# Nanobody contacts on a Salmonella tail fiber assembly protein

The target is a tail fiber assembly protein from Salmonella enterica, possibly a single domain of it: MRHVKNFTKTTELTLVQQKLSENCSIQFIHDESGVDWYVLQKLFQPDTLKIQYDKTGLIIAADKDATKLFPPNCSVVEFADTDIPDGFQPGNFTYSNGVIAPVQIDYV

The starting binder is a 122-residue nanobody: QVQLVESGGGVVQAGGSLRLSCAASGSISSIDFMAWYRQAPGNVRRLVAAIHVGSGRANYEDSVRGRFTISRDNAENTVSLQMNSLKPEDTAIYYCNVIDISSGPRLRSSSWGQGTQVTVSS

A model of the two together, with the target as the first chain:
Amino acid sequence: MRHVKNFTKTTELTLVQQKLSENCSIQFIHDESGVDWYVLQKLFQPDTLKIQYDKTGLIIAADKDATKLFPPNCSVVEFADTDIPDGFQPGNFTYSNGVIAPVQIDYV
Amino acid sequence: QVQLVESGGGVVQAGGSLRLSCAASGSISSIDFMAWYRQAPGNVRRLVAAIHVGSGRANYEDSVRGRFTISRDNAENTVSLQMNSLKPEDTAIYYCNVIDISSGPRLRSSSWGQGTQVTVSS
Repeated sequence: MRHVKNFTKTTELTLVQQKLSENCSIQFIHDESGVDWYVLQKLFQPDTLKIQYDKTGLIIAADKDATKLFPPNCSVVEFADTDIPDGFQPGNFTYSNGVIAPVQIDYV
Repeated sequence: QVQLVESGGGVVQAGGSLRLSCAASGSISSIDFMAWYRQAPGNVRRLVAAIHVGSGRANYEDSVRGRFTISRDNAENTVSLQMNSLKPEDTAIYYCNVIDISSGPRLRSSSWGQGTQVTVSS
């Protein structure tokens, strides 16, 4: 299962990326290994759920089609359907160390 | 090693429509975007529309948004540009290209096709 971490905005654009950005408003981001998101999204399995989580571990988006995600300042990890907890939805679950769990509310 | 053939240009009155077509052939092992460019007299070649191969999502320069539609044919590496509500400012030679983000801007000027002329009279 593929896990791509810590996307940041790509500011040192190649010439072709510059033209796409300047003329067509396409943004580019890369993971911690420096690989572009448009490249990485092709490497996921087609039938897994792709989970986008932020720096706190909050899951903010999920889709089986990775091309529907745009993960700046986030990470993306894929899960088989059998590993998704019942009642999962973005916004109410966190990711940490291979585990999807409900957001904890410890007070009031 | 990519060969590009543009077609569908012509002379049209302002407000008219044209549909451009592009066939890409040769060694195309990794394509992230297919795109249309245009070059008006005395200007540099500028990107006007791009389509992401994986998602089919289209993006446009502001001056053509809502008037032009880029689409990809399921008959492999073919891209089209439907141009509606044409203006004299759209007069240019139109070129297509394919873009591999992982390889960078390695497409040399000798890899461009001849283009197709679009002339919009007022």

Both chains are numbered sequentially, without an antibody numbering scheme. All structures and binding effects here are computed, and none is measured.

The site combines helical target residues, including L20, Y38 and K42, with loop residues such as C24, I26 and F28. Binder F33 sits against target L20, I26 and Y38, while binder D32 forms a salt bridge with target K42. Replacements always refer to the binder.

## CDR3 and CDR2 across the site

The predicted effect of S102E on binding, judged against the starting design, is neutral. In CDR3, serine only grazes target V39, whereas the longer glutamate rests against it. The extra contact brings no evident benefit, and S102 stays.

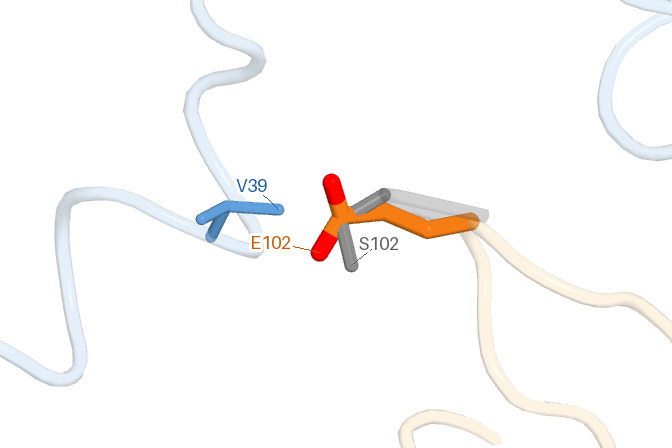
S102E near target V39, with the old side chain gray, the new one orange and target residues blue. Each close-up shows one of several predicted models, with close polar atoms joined by dashes; the text goes by what most predictions agree on, which may be fewer bonds.

Modeling suggests that, upon H52Y+G54L+N59Y+I101Q, the binder loses much of its affinity. Originally, binder H52 meets target Y38, G54 skims target T67, N59 meets target C24 and I26, and I101 meets target Q17, F28 and D36. The mutant cannot be placed reliably. Added bulk in CDR2 or added polarity in CDR3 could be responsible.

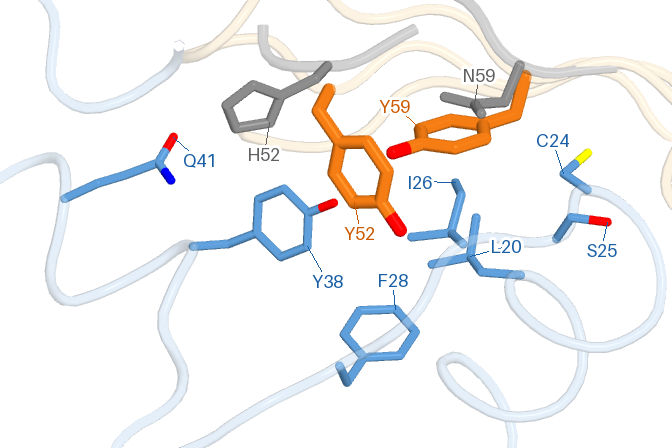
H52Y and N59Y laid onto the earlier pose, with target L20, C24, I26 and Y38.

The I99E change is predicted to hurt binding severely. This CDR3 isoleucine lies against target L20, and with glutamate no dependable pose emerges. The likely cause is a charge losing its water next to a hydrophobic side chain.

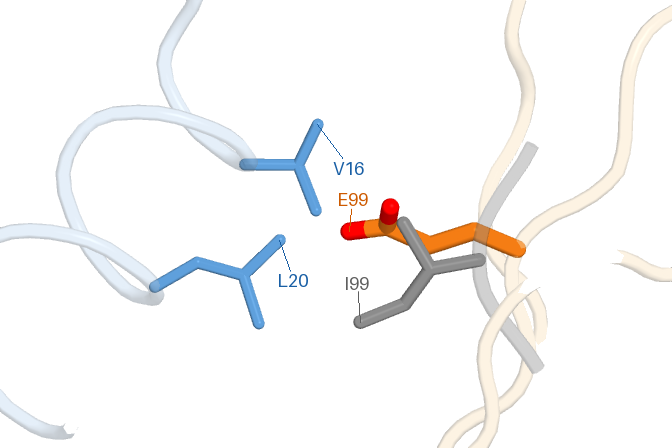
I99E laid onto the earlier pose, with target V16 and L20.

With H52F+I99W+I101P+P105R, the binder's expected affinity falls steeply. The replacements alter its contacts with target Y38, L20, F28 and T14 at once, and the complex becomes uncertain. Tryptophan may crowd the interface and proline may distort CDR3, but neither is tested alone. The starting design remains the best so far.

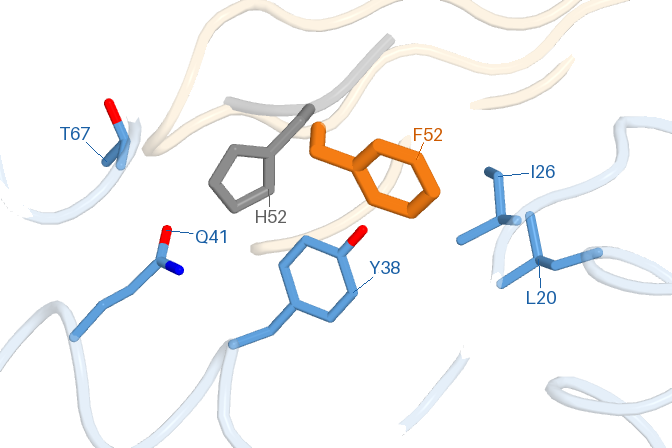
H52F laid onto the earlier pose, with target L20, I26, Y38 and T67.

## The target's K42 and T14 edges

The computed effect of G54R on binding is an improvement. Glycine in CDR2 hardly reaches target T67, while arginine lies along target K42 and hydrogen bonds to the backbone of target Y38. In this setting those contacts may offset the closeness of two positive charges. R54 is carried forward.

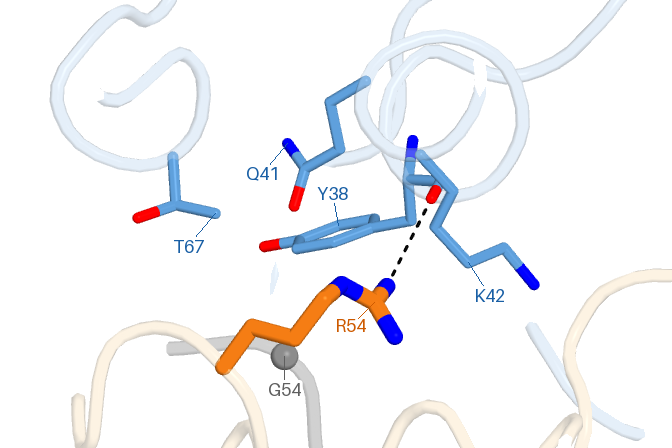
G54R with target Y38, Q41, K42 and T67.

Upon I28T+S30N+I101L+L107Q, the modeled binder gains affinity. In CDR1, position 28 still makes no lasting contact and position 30 still only brushes target K42. Position 101 trades target D36 for L20 and Y38 while keeping F28, a more hydrophobic setting that should suit leucine. Binder Q107 meets target T14 and V16 and hydrogen bonds to T14, where leucine had no stable partner.

The framework adjusts too. Binder Y37 gains a hydrogen bond to the target's K19 backbone, L47 moves from target N23 to E22, and E61 picks up target N23. This mutant cannot apportion the credit, and all four replacements join the best design so far.

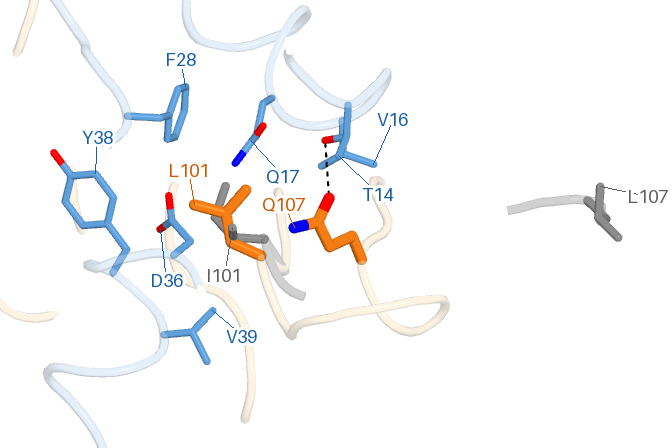
I101L and L107Q with target T14, V16, F28, D36 and Y38.

The H52I+Q107N+R108S+S109M change sharply hurts predicted binding and leaves no trustworthy pose. Binder H52 had touched target Y38 and T67, and R108 had grazed target V16. Binder Q107 and S109 had hydrogen bonded to target T14 and K19, respectively. Asparagine may be too short and methionine lacks serine's hydroxyl, though the loss of histidine could matter as much.

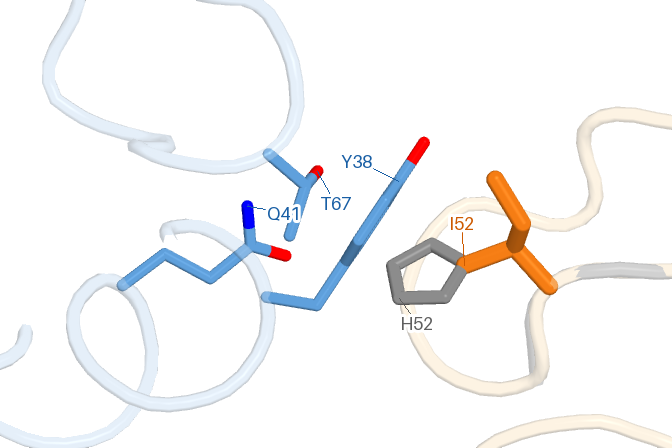
H52I laid onto the earlier pose, with target Y38, Q41 and T67.

With R54W, computed affinity falls. Tryptophan keeps the contact with target K42 and removes the like charge, but binder H52 loses target T67 and binder Y37 loses its hydrogen bond to target K19. The rigid ring may disturb how the binder sits. R54 stays.

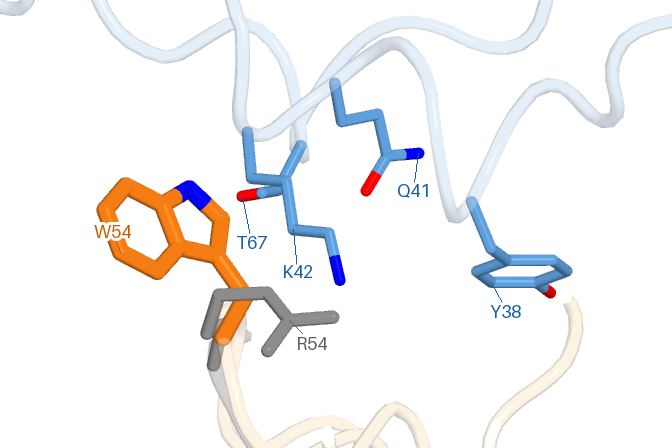
R54W with target Y38, Q41, K42 and T67.

## The hydrophobic center and its flanks

The predicted effect of F33M, judged against the best design so far, is a large reduction in binding. The CDR1 phenylalanine bridges target L20, I26 and Y38, and the methionine mutant has no reliable pose. A flexible chain probably cannot fill this space as a flat ring does.

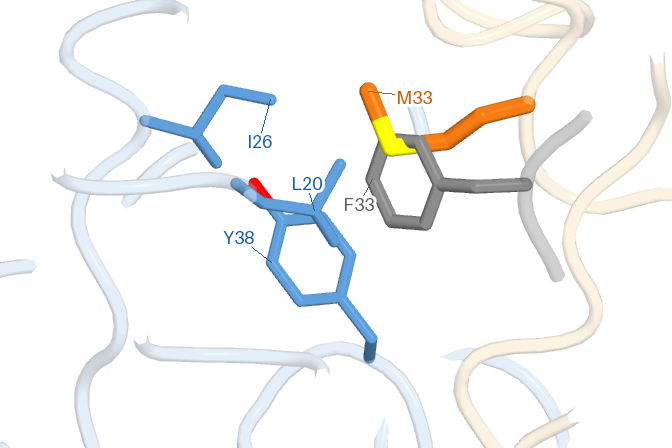
F33M with target L20, I26 and Y38.

Modeling suggests that, upon R54G+L101I+S103T+Q107L, the binder loses a great deal of affinity. Position 54 leaves target K42, position 101 lets go of target L20, and position 103 loses its faint contacts with target V35 and V39. Leucine at 107 gives up target T14 and V16, and binder Y37 no longer bonds to target K19. The losses may add up, and the mutant is set aside.

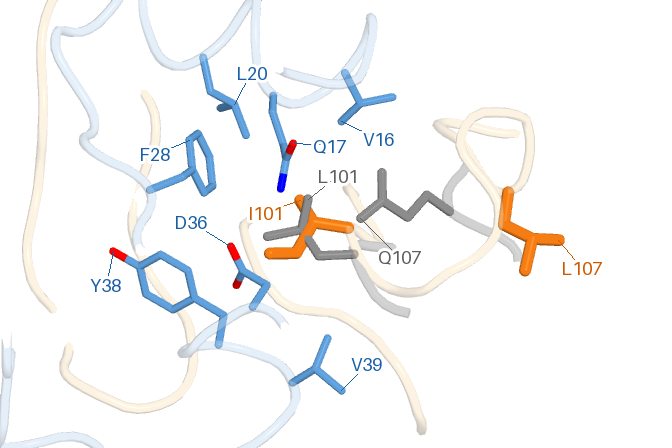
L101I and Q107L with target V16, L20, F28 and Y38.

The F33Y change is expected to hurt binding badly. The binder adopts a different pose, with tyrosine against target F93 and P102 and hydrogen bonded to the target's D86 backbone. The hydroxyl is plausibly hard to accommodate among target L20, I26 and Y38, and the new contacts do not compensate. F33 stays.

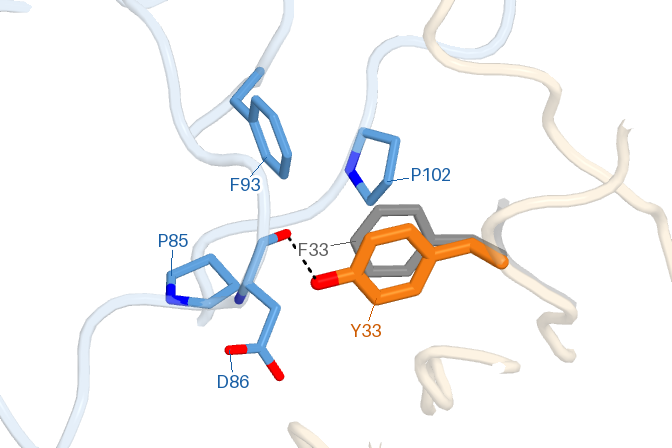
F33Y with the old binder laid onto the new pose, beside target P85, D86, F93 and P102.

With R54G alone, predicted affinity holds steady. Glycine gives up both the contact with target K42 and the repulsion from it, and only skims target T67. These may roughly cancel, so arginine's earlier advantage seems to depend on the rest of the binder. The best design so far keeps R54.

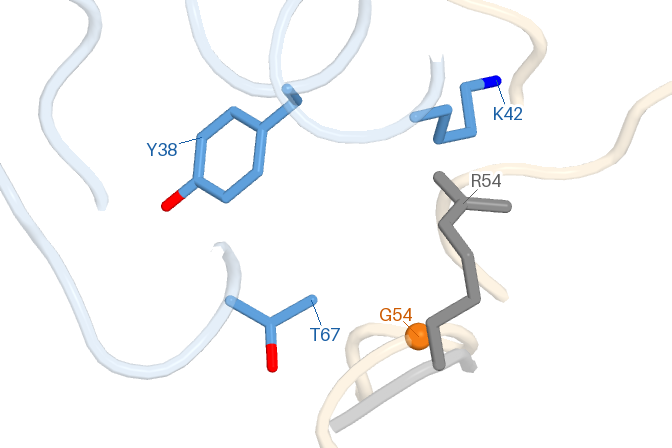
R54G with target Y38, K42 and T67.

The computed effect of D32A+A50V+S55N+R108Q is a large reduction in binding, with no credible pose. Binder D32 had supplied the salt bridge to target K42. The others made light contacts: A50 with target L20 and I26, S55 with target T67, and R108 with target V16. Losing the charge pair and crowding the center with valine are both possible causes.

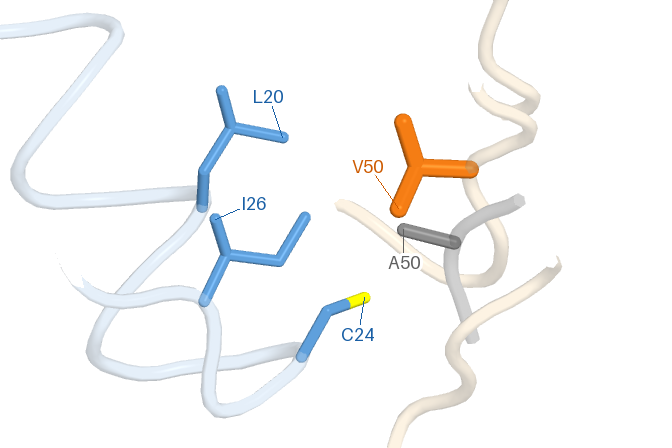
A50V laid onto the earlier pose, with target L20, C24 and I26.

## CDR3 beside the target's V16 to L20 helix

Upon N97R, the modeled binder loses affinity. Asparagine at the base of CDR3 grazes target K19, whereas arginine grazes target V16. Binder L101 loses target L20, and binder Y37 loses its bond to target K19. A long, positive side chain near that lysine may unsettle the fit, and N97 stays.

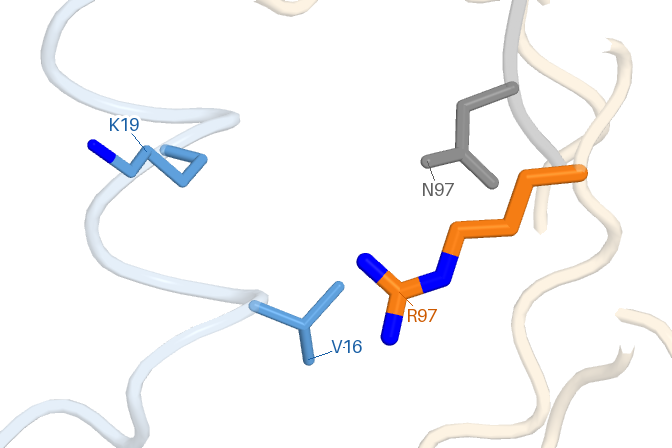
N97R with target V16 and K19.

The L101I change hurts predicted binding. Isoleucine keeps target F28 but exchanges L20 and Y38 for D36 and V39, and binder Y37 again loses its hydrogen bond. Since the two residues are isomers, the position of the branch probably matters. This supports a share for leucine in the earlier four-replacement gain.

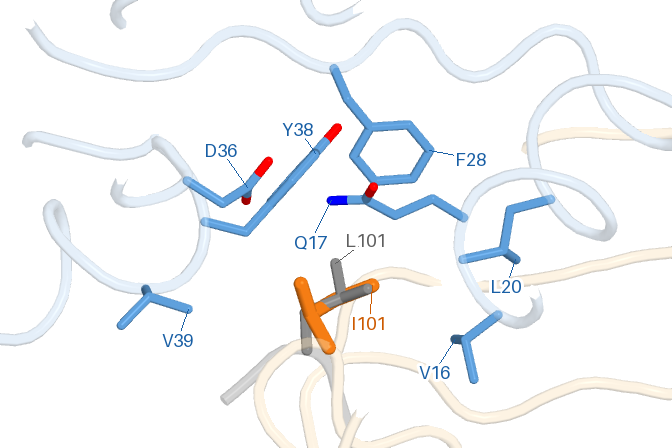
L101I with target L20, F28, D36, Y38 and V39.

With L101M, expected affinity falls. Methionine meets target Q17 and F28 but misses L20 and Y38. Binder S102 gains target V39, while binder Q107 loses target T14 and V16. Hydrophobicity alone appears insufficient here, and L101 stays.

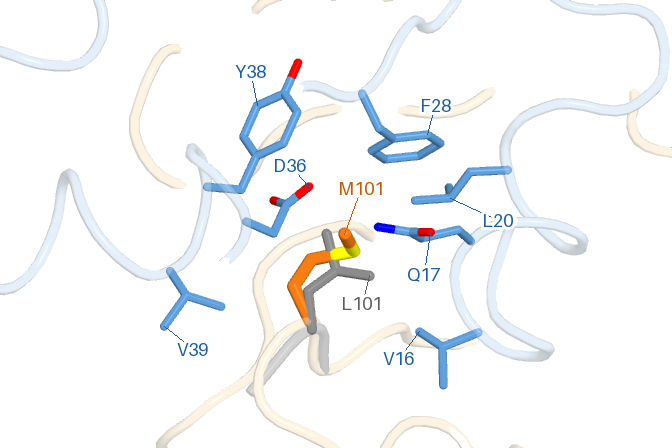
L101M with target Q17, L20, F28 and Y38.

## What the target asks of a binder

The best design overall carries I28T+S30N+G54R+I101L+L107Q and is predicted to bind better than the start, with moderate confidence in its interface: QVQLVESGGGVVQAGGSLRLSCAASGSTSNIDFMAWYRQAPGNVRRLVAAIHVRSGRANYEDSVRGRFTISRDNAENTVSLQMNSLKPEDTAIYYCNVIDLSSGPRQRSSSWGQGTQVTVSS

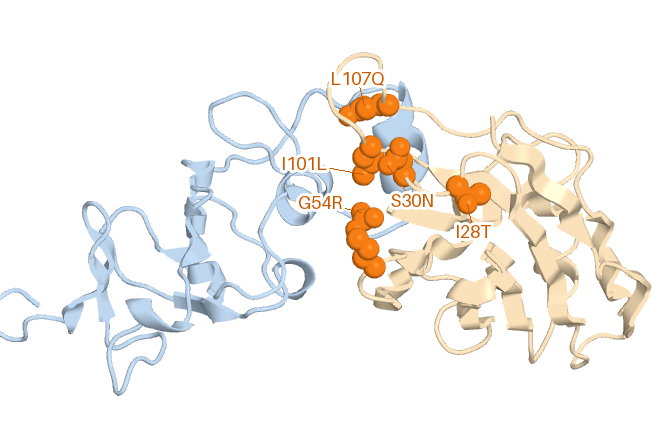
The final complex, with the target pale blue, the binder pale orange and side chains that differ from the start as orange spheres.

The predictions favor a closely fitted hydrophobic cover over target L20, I26, F28 and Y38. On the binder, that means phenylalanine at 33, an aliphatic residue such as isoleucine at 99, and leucine at 101, with framework L47 also against target L20.

Around that center, the favored design pairs binder D32 with target K42 and sets H52 against target Y38 and T67. Binder Y37 and S109 hydrogen bond to target K19, Q107 to target T14, N59 to target S25, and R57 to the target's T67 backbone. None of these residues is replaced alone, so their individual worth is uncertain. Arginine and glycine fare about equally at binder position 54 in the final background, and position 102 accepts glutamate in the starting one.

The predictions argue against methionine or tyrosine at binder position 33, glutamate at 99, isoleucine or methionine at 101, tryptophan at 54 and arginine at 97. At the center of this site, even a chemically conservative replacement can spoil the modeled fit.